# An antibody Fv against a cupin domain protein, mutation by mutation

The starting design is an antibody Fv that sits on its target, a cupin domain protein, using loops from both chains. Every structure and outcome here is computed, and none comes from a binding measurement.

Target sequence: MFELDMTEGWEPVPDTTGIAQKPLSGNFDEANAQGYRTRCVRVAPGGETDEPFVHAYWEEVFVLEGTLTSKADGTSVTAPAYVIRPPGTPHGPILSEGGCVLIEFQYFSDRSLGMREHLDHMALGESGGAN

Starting design: VH: EVQLQQSGAELVKPGASVKLSCTSSGFTSTNGYIQWVKQRPEEGLEWIGRIVLDTGRTKYDPKFQGKATITVDTSSNTAYLQLNSLTSEDTALYYCTRKDFYYSWFPAYWGQGTLVTVSA VL: DIQMTQSPASLSASVGETVTITCRASGNVDIMLSWFQQKQGKSPQLLVYSAFTLADGVPSRFSGSGSGTQYSLKINSLQPEDFGTYYCQHARYTPRTFGGGTKLEIK

The predicted pose of the binder on its target:
């Protein structure tokens, strides 16, 4: 176990404004749709993304500080908060007017062999941003 | 009803510039982006670039850097595509398409297309 | 740049048949893929986004599938109004490249 160093080790997140990441653990293999990644994310005040994103992996987000807003519908969550995004769930663009700190856990399920079954479940409960 | 209305056909000489317009109506927010797409006769679709409506930030296919400039005037809900230094290779039908993030994830609305003909 | 290889380039089929069109990306586009239909003389229309999700008003005989670099559009019980040209497009990277198109002709 270790304490997080909140002052050093931040990398910019590509194609974002005011968003930085700090990898904590994992072996994320996007090319082969395998593995996982845990990272800390810091969004500076006014930090944002320009477009929604969708992906084939699960994403769990723990909001540790501040507020995270979806620009798509204006909904916000304020720390302490939890967000989960199943594969195929469109989300964002995001904004944090006051800034926020997140822990993100991104993973391909070991059920990648059963991806269709999972996506069928999502189709029954999807459209969270579509009305 | 939502619509994208594009400006009329253009007949221009080589070396000139042209500025095409795409006016949105029926949209209630600036939450989305406008893309421009080129289609030459007997050819497929080519992505030119896009502009994010609320931030004004653009991205372009490198093939169109310097050829194309995309802008938006939010007061008139109009996006523009400027094409410079026209050649016969630029003769094409140009579409605008809008993706709206609010209330409907990833819908795409298309304009009717603007024909640009580059002829001496 | 991601290259989108679409196949077949052309396809003839009869009304009532099932057809499948494929699109292969040169790198992972992570389900950020859309399918469009363009009828002769008309603007393209969105059929499928996020690889699987039908756009509003699209008949359920259309379906999208795939992940990573391999994607498919399936049309069950082909109807006369389905002929035209079909394109895939990824949105994962810049430029947002289209496939070369598949011209679907009804026998």
């Amino acid at each position: 176990m270790f304490e997080l160093d909140m002052t050093e080790g931040w990398e910019p997140v590509p194609d974002t404004t005011g968003i930085a990441q700090k990898p904590l653990s994992g072996n994320f293999d996007e090319a082969n749709a395998q593995g996982y990644r845990t990272r800390c994310v810091r969004v500076a005040p006014g930090g944002e993304t320009d477009e929604p994103f969708v992906h084939a992996y699960w994403e769990e987000v723990f909001v540790l500080e501040g507020t995270l807003t979806s620009k798509a519908d204006g909904t916000s969550v304020t720390a302490p908060a939890y967000v989960i995004r199943p594969p195929g769930t469109p989300h964002g663009p995001i904004l944090s007017e006051g800034g926020c700190v997140l822990i993100e856990f991104q993973y391909f399920s070991d059920r990648s062999l059963g991806m269709r079954e999972h996506l069928d479940h999502m189709a029954l409960g999807e459209s969270g941003g579509a009305n | 009803e939502v619509q994208l209305q594009q400006s009329g056909a253009e007949l221009v000489k080589p070396g000139a510039s042209v500025k095409l317009s795409c006016t949105s109506s029926g949209f209630t927010s600036t939450n989305g982006y406008i893309q421009w797409v080129k289609q030459r006769p007997e050819e497929g679709l080519e992505w030119i670039g896009r502009i994010v409506l609320d931030t004004g930030r653009t991205k372009y296919d490198p093939k169109f850097q310097g050829k194309a400039t995309i802008t938006v005037d939010t007061s008139s809900n109009t996006a523009y595509l400027q094409l410079n230094s026209l050649t016969s290779e630029d003769t094409a039908l140009y579409y605008c398409t809008r993706k709206d993030f609010y209330y409907s994830w990833f819908p795409a609305y298309w304009g009717q297309g603007t024909l640009v003909t580059v002829s001496a | 740049d991601i290259q989108m290889t679409q196949s077949p380039a052309s396809l003839s089929a009869s009304v009532g048949e099932t057809v499948t069109i494929t699109c292969r990306a040169s790198g992972n586009v992570d389900i950020m893929l859309s399918w469009f239909q363009q009828k002769q003389g008309k603007s393209p229309q969105l059929l499928v986004y996020s690889a699987f999700t039908l756009a509003d008003g699209v008949p359920s005989r259309f379906s999208g599938s795939g992940s990573g670099t391999q994607y498919s559009l399936k049309i069950n019980s082909l109807q006369p109004e389905d002929f035209g040209t079909y394109y895939c497009q990824h949105a994962r990277y810049t430029p947002r490249t289209f496939g070369g198109g598949t011209k679907l002709e009804i026998k």

Numbering runs sequentially along each chain, without an antibody scheme. The Fv straddles the target stretch from Asp50 to Ala56. Heavy-chain CDR-H2 faces its acidic end, CDR-H3 covers target Pro52, and light-chain CDR-L1 lies along target Phe53 to Ala56. Each trial is compared with the baseline, meaning the best design so far.

## The acidic patch and CDR-H3

Trial 1 combines heavy-chain Arg57Asp and Phe101Val with light-chain Ile31Val. The arginine forms salt bridges with target Glu48 and Asp50 and a hydrogen bond with Thr17. The phenylalanine rests on target Glu51, Pro52, Ala72 and Pro93, and the isoleucine on His55 and Ala56. Predicted binding is far weaker, and no reliable pose emerges. An acid facing acids and two shrunken hydrophobic side chains could each contribute.

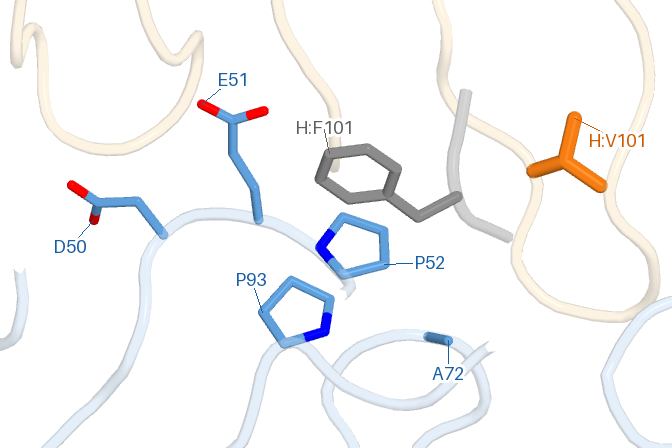
Heavy-chain Phe101Val is overlaid on the baseline pose near target Pro52 and Pro93, with the old side chain gray, the new one orange and target residues blue. Throughout, dashed lines are the polar contacts of just the one model drawn; the text goes by what most predictions agree on, which may be fewer bonds.

Trial 2 pairs heavy-chain Tyr103Leu with light-chain Arg96Pro. The tyrosine only grazes target Asn131, while the arginine pairs with target Glu51. The result is much weaker predicted binding, with no dependable placement. Proline cannot keep that salt bridge and may also distort the loop.

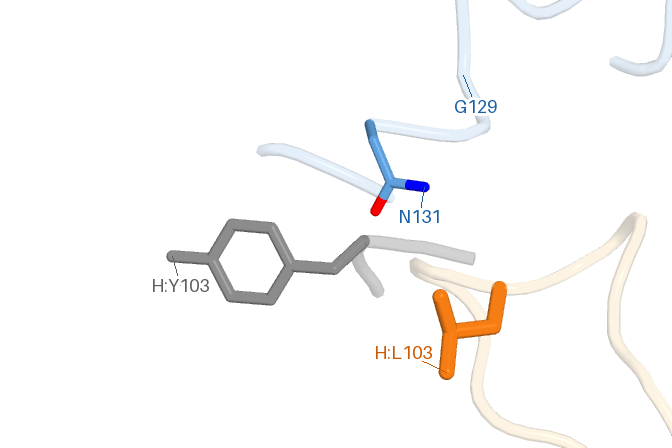
Heavy-chain Tyr103Leu is overlaid on the baseline pose near target Gly129 and Asn131.

Trial 3 makes heavy-chain Tyr102Ile and Phe106Tyr. The first position touches target Ala72, the second target Pro52 and Pro90. Binding is predicted to be far weaker, and the pose is uncertain. The branched isoleucine may strain the loop, or the added hydroxyl may fit poorly against the prolines.

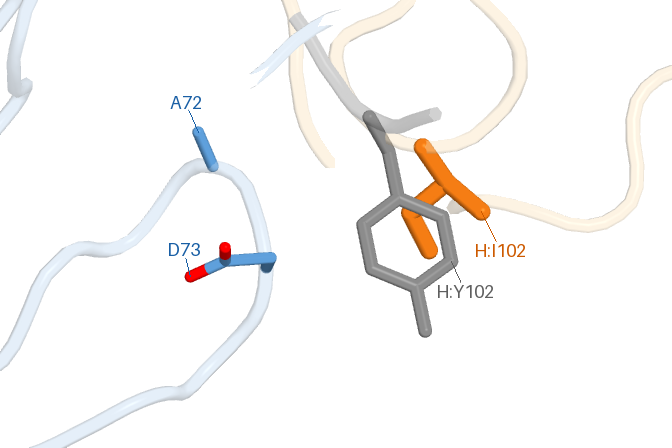
Heavy-chain Tyr102Ile is overlaid on the baseline pose beside target Ala72 and Asp73.

## CDR-L1 and the heavy-chain loops

Trial 4 joins heavy-chain Arg57Thr, at the acidic patch, to light-chain Asn28Arg and Asp30Gln. The asparagine hydrogen-bonds to the backbone of target Glu30. The aspartate lies near that same acid, touches target His55 and bonds to the Ala56 backbone. Predicted binding weakens sharply, leaving no trustworthy pose. Losing the heavy-chain salt bridges may outweigh any relief of charge repulsion.

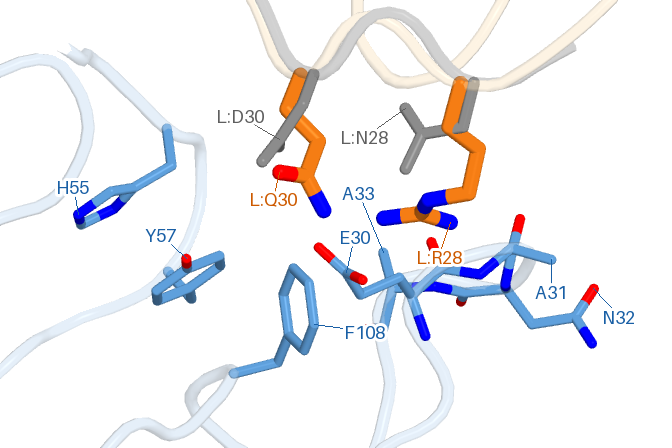
Light-chain Asp30Gln and Asn28Arg are overlaid on the baseline pose near target Glu30 and His55.

Trial 5 tries heavy-chain Asp54Ser, replacing the salt-bridge partner of target Lys71, and light-chain Asp30Glu, lengthening the acid at target Ala56. Modelled binding is much weaker, without a settled pose. Either the missing bridge or a displaced backbone hydrogen bond could be responsible.

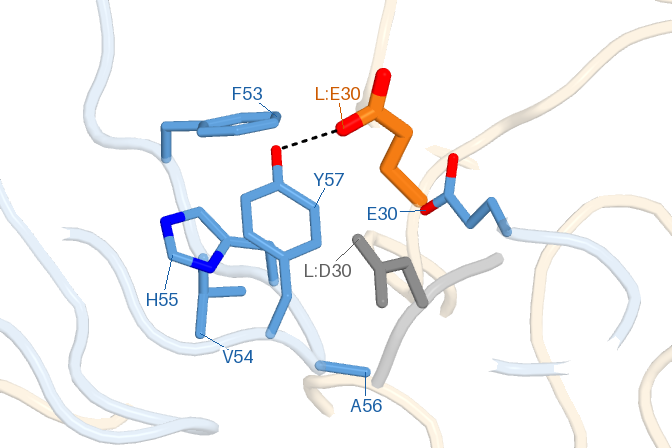
Light-chain Asp30Glu appears with target Glu30, His55 and Ala56.

Trial 6 brings heavy-chain Tyr102Ser, at target Ala72, together with light-chain Ile31Leu, at target His55 and Ala56. Predicted binding is stronger, and both mutations enter the baseline. Leucine keeps the same partners, while serine only brushes the alanine. The contacts do not explain the gain, though either loop may sit more comfortably.

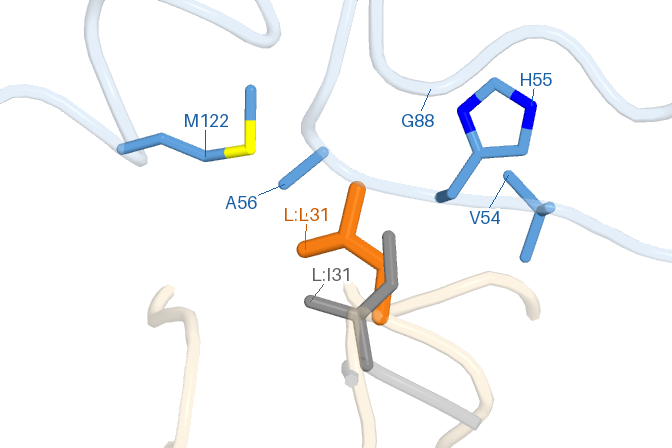
Light-chain Ile31Leu appears with target Val54, His55 and Ala56.

Trial 7 introduces heavy-chain Arg57Leu with light-chain Asn28Ala and Asp30Ile. The old residues bond to the target's acidic patch, Glu30 backbone and Ala56 backbone, respectively. Far weaker binding is predicted, with no credible pose. A likely reason is that nonpolar side chains cannot replace those polar interactions.

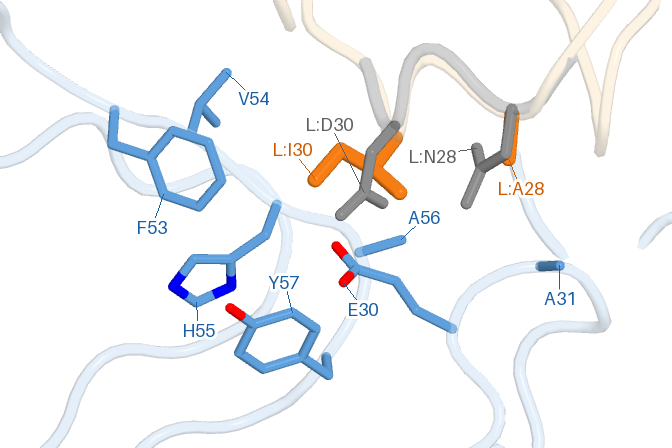
Light-chain Asp30Ile and Asn28Ala are overlaid on the baseline pose near target Glu30 and Ala56.

## Around target Asp50 to Val54

Trial 8 makes heavy-chain Phe101Tyr, Ser104Tyr and Ala108Glu. Only the phenylalanine has steady contacts, on target Glu51, Pro52, Ala72 and Pro93. This gives stronger predicted binding, and all three carry forward. Heavy-chain Tyr101 stays on both prolines and adds a hydrogen bond to the target Asp50 backbone. That bond plausibly helps, although the other two mutations, still without steady contacts, could act indirectly.

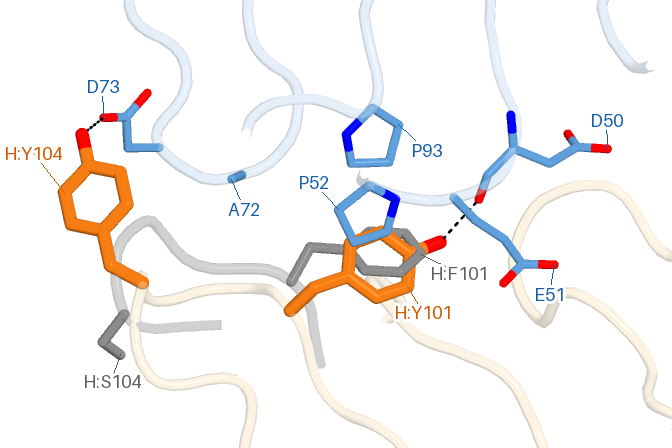
Heavy-chain Phe101Tyr and Ser104Tyr appear with target Asp50, Pro52 and Pro93.

Trial 9 tests heavy-chain Asn31Tyr, Tyr104Arg and Pro107Arg. The asparagine bonds to the target Lys71 backbone, and the others have no lasting contact. Predicted binding is essentially unchanged, so the baseline stays. The new tyrosine leans on that lysine, neither arginine engages, and light-chain Asn28 loses a contact with target Ala31. Gains and losses may cancel.

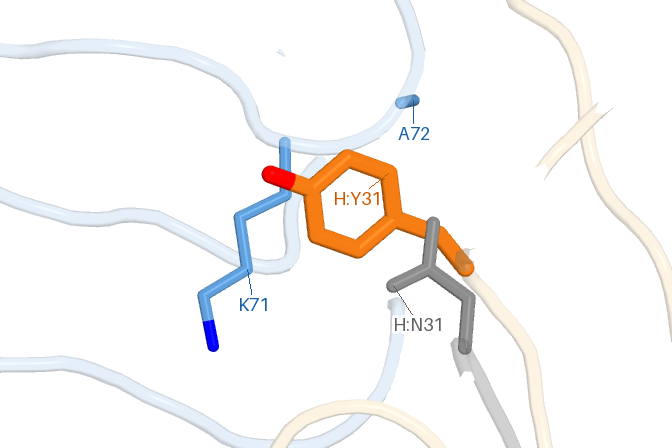
Heavy-chain Asn31Tyr is shown beside target Lys71 and Ala72.

Trial 10 combines heavy-chain Arg50Trp, Val52Tyr and Phe106Val. The arginine pairs with target Glu51, the valine touches target Asp50, and the phenylalanine covers target Pro52 and Pro90. Computed binding is far weaker, and the pose is unresolved. Crowding in CDR-H2, a lost charge and reduced proline coverage are all plausible causes.

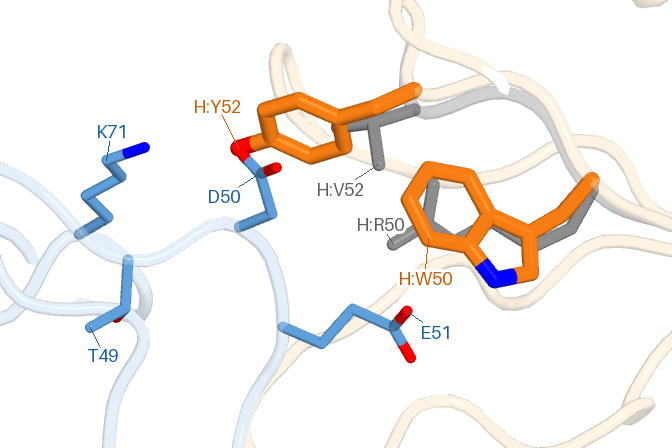
Heavy-chain Val52Tyr and Arg50Trp are overlaid on the baseline pose near target Asp50 and Glu51.

Trial 11 makes heavy-chain Tyr101Arg and Tyr104His plus light-chain Arg96Lys. The first tyrosine engages target Asp50, Pro52 and Pro93, the second has no steady partner, and the arginine bridges to target Glu51. Predicted binding becomes much weaker. Lysine keeps the bridge and histidine skims target Pro52, but heavy-chain Arg101 finds no stable contact. The Fv shifts and heavy-chain Phe106 leaves its prolines. New contacts from heavy-chain Tyr103 and Trp105 apparently cannot compensate, suggesting that the lost ring at 101 helps anchor the loop.

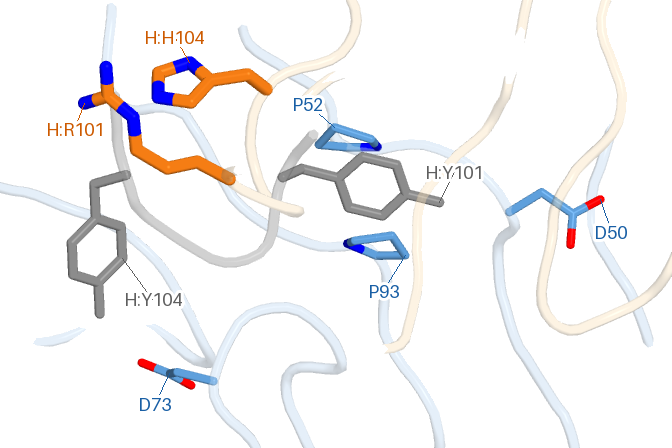
Heavy-chain Tyr101Arg and Tyr104His appear with target Asp50, Pro52 and Pro93.

Trial 12 pairs light-chain Asp30Ile and Met32Phe. The aspartate contacts target His55 and the Ala56 backbone, while the methionine lies against target Phe53 and Val54. The prediction is far weaker binding, with no reliable placement. Isoleucine forfeits a hydrogen bond, and a rigid ring may not fit where flexible methionine does.

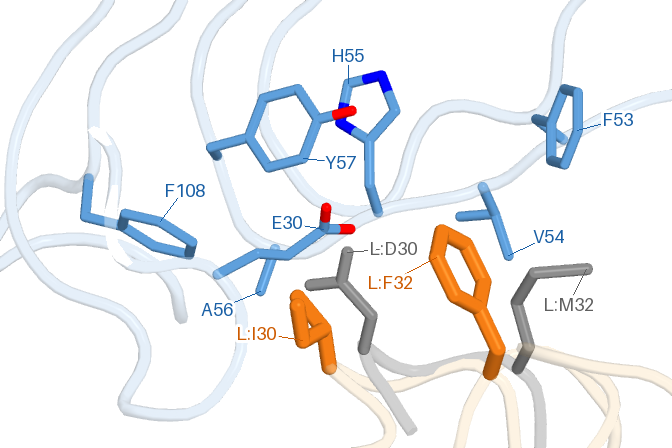
Light-chain Asp30Ile and Met32Phe are overlaid on the baseline pose along target Phe53 to Ala56.

## The target prolines and their rim

Trial 13 makes heavy-chain Tyr33Leu, Tyr101Trp and Tyr104Arg. The first tyrosine touches target Glu51, the second engages target Asp50, Pro52 and Pro93, and the third has no regular partner. Binding is predicted to be stronger, and all three join the baseline. Leucine keeps its contact, and arginine remains unengaged. Tryptophan gives up the backbone hydrogen bond but spans target Glu51, Pro52, Ala72 and Pro93. Light-chain Leu31 also reaches target Val54, while light-chain Asp30 loses its backbone bond. Broader packing is a reasonable explanation, though no mutation is isolated.

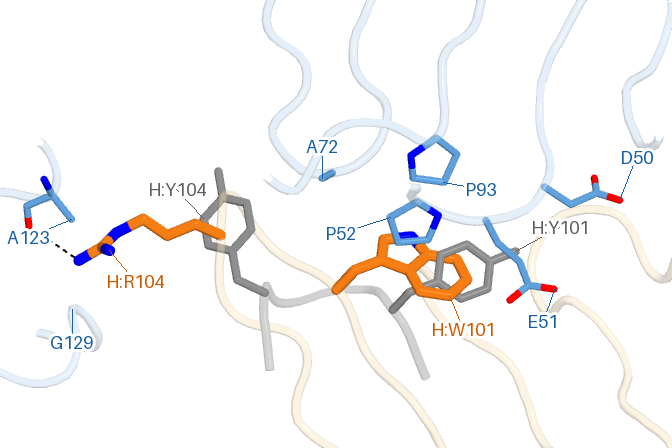
Heavy-chain Tyr101Trp and Tyr104Arg appear with target Glu51, Pro52, Ala72 and Pro93.

Trial 14 combines heavy-chain Trp101Tyr and Phe106Trp with light-chain Thr53Ile. The old rings cover target Pro52, Pro90 and Pro93 between them, and the threonine just reaches target Arg116. Predicted binding is weaker. The new tryptophan adds target Phe53 and Val54, isoleucine meets target Pro90, and tyrosine bonds to target Glu51 but misses Ala72. The added contacts may not repay the smaller ring at heavy-chain 101.

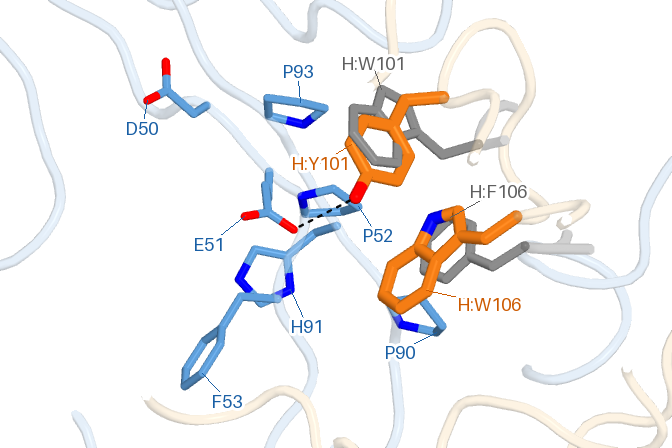
Heavy-chain Trp101Tyr and Phe106Trp are shown with target Pro52, Pro90 and Pro93.

Trial 15 repeats heavy-chain Trp101Tyr and light-chain Thr53Ile, now with heavy-chain Asn31Tyr at the target Lys71 backbone. Modelled binding again comes out weaker. Heavy-chain Tyr31 rests on the lysine, isoleucine touches target Pro90, and heavy-chain Tyr101 lacks the target Ala72 contact. Suspicion falls on the two repeated mutations, which these trials cannot separate.

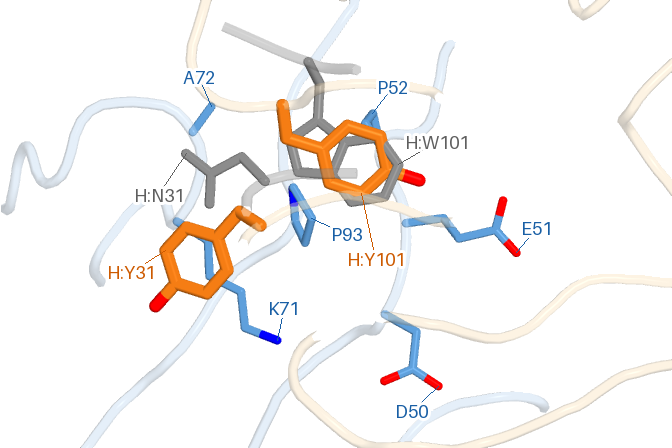
Heavy-chain Trp101Tyr and Asn31Tyr appear with target Pro52, Lys71 and Ala72.

Trial 16 makes heavy-chain Leu33Met and Phe106Glu with light-chain Arg92Met. The leucine touches target Glu51, and the phenylalanine target Pro52 and Pro90. The arginine bridges to target Glu30 and lies on Phe53. Weaker predicted binding follows, in a shifted pose. Heavy-chain Met33 keeps its contact and light-chain Asp30 regains its backbone bond, but the new glutamate disengages and light-chain Met92 only grazes target Glu30. Lost proline packing and the lost salt bridge are the likely costs.

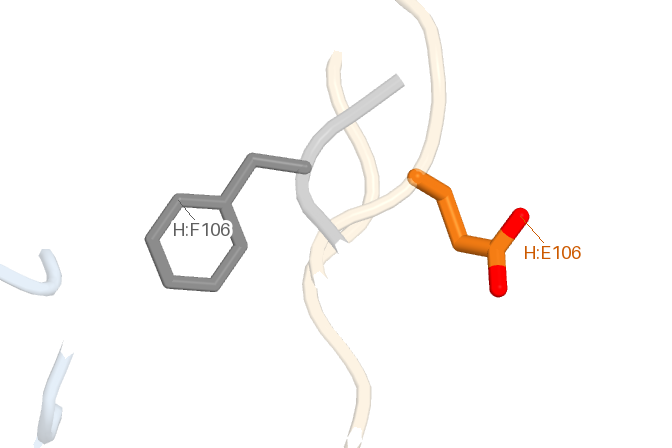
Heavy-chain Phe106Glu is shown with the old binder overlaid on the new pose and no target residue close enough to draw.

Trial 17 tests heavy-chain Asp54Ser and Phe106Leu with light-chain Leu31Phe. The aspartate pairs with target Lys71 near Glu48, the phenylalanine covers target Pro52 and Pro90, and the leucine lines target Val54 to Ala56. Binding is computed to be weaker. Serine has no steady partner, while heavy-chain Leu106 keeps both prolines. Light-chain Phe31 trades target His55 for Pro87 and Gly88, and light-chain Asp30 recovers its backbone bond. The missing salt bridge, shared with trial 5, may contribute.

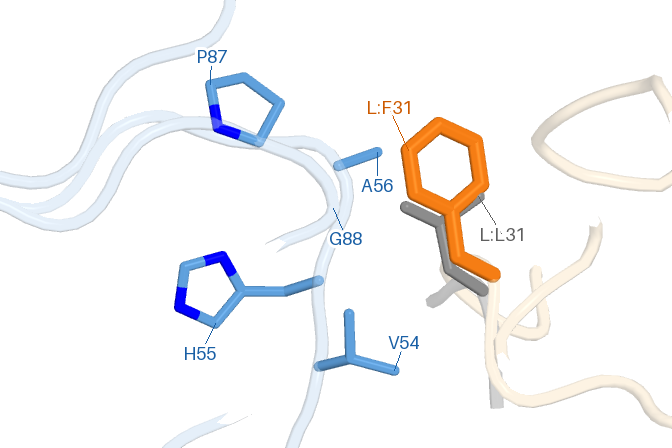
Light-chain Leu31Phe appears with target Val54, His55, Ala56, Pro87 and Gly88.

## The whole interface

The best design comes from trial 13, with far stronger predicted binding than the start and a confidently modelled interface. It carries heavy-chain Tyr33Leu, Phe101Trp, Tyr102Ser, Ser104Arg and Ala108Glu, plus light-chain Ile31Leu.

Final design: VH: EVQLQQSGAELVKPGASVKLSCTSSGFTSTNGLIQWVKQRPEEGLEWIGRIVLDTGRTKYDPKFQGKATITVDTSSNTAYLQLNSLTSEDTALYYCTRKDWSYRWFPEYWGQGTLVTVSA VL: DIQMTQSPASLSASVGETVTITCRASGNVDLMLSWFQQKQGKSPQLLVYSAFTLADGVPSRFSGSGSGTQYSLKINSLQPEDFGTYYCQHARYTPRTFGGGTKLEIK

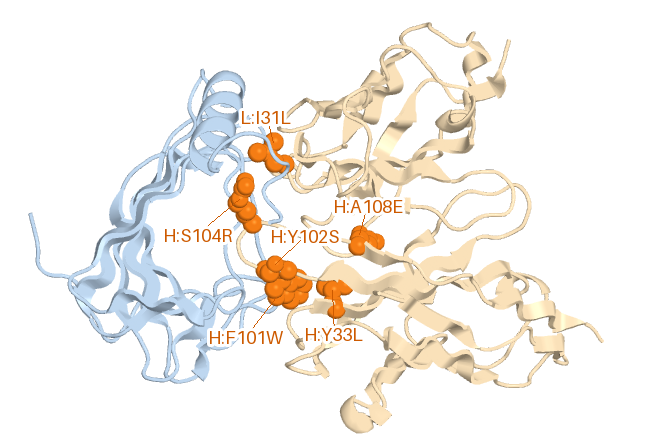
The final complex shows the target in pale blue and the binder in pale orange, with side chains that differ from the start as orange spheres.

Since mutations always come in groups, preferences at single positions are inferences. The predictions favor positive charges facing the target's acids: heavy-chain Arg50 and Arg57 and light-chain Arg96 around target Glu48, Asp50 and Glu51, and light-chain Arg92 at target Glu30. They also favor keeping heavy-chain Asp54 opposite target Lys71.

Over the target prolines, they favor a large aromatic at heavy-chain 101, tryptophan in the best design, and phenylalanine at 106. Heavy-chain 33 and 102 can be smaller than tyrosine. Along target Phe53 to Ala56, the preferred set is light-chain Asp30, Leu31 and Met32, despite the acid near that aspartate.

The predictions argue against removing salt bridges, putting charges at heavy-chain 101 or 106, and adding bulky rings at heavy-chain 50 and 52 or light-chain 31 and 32.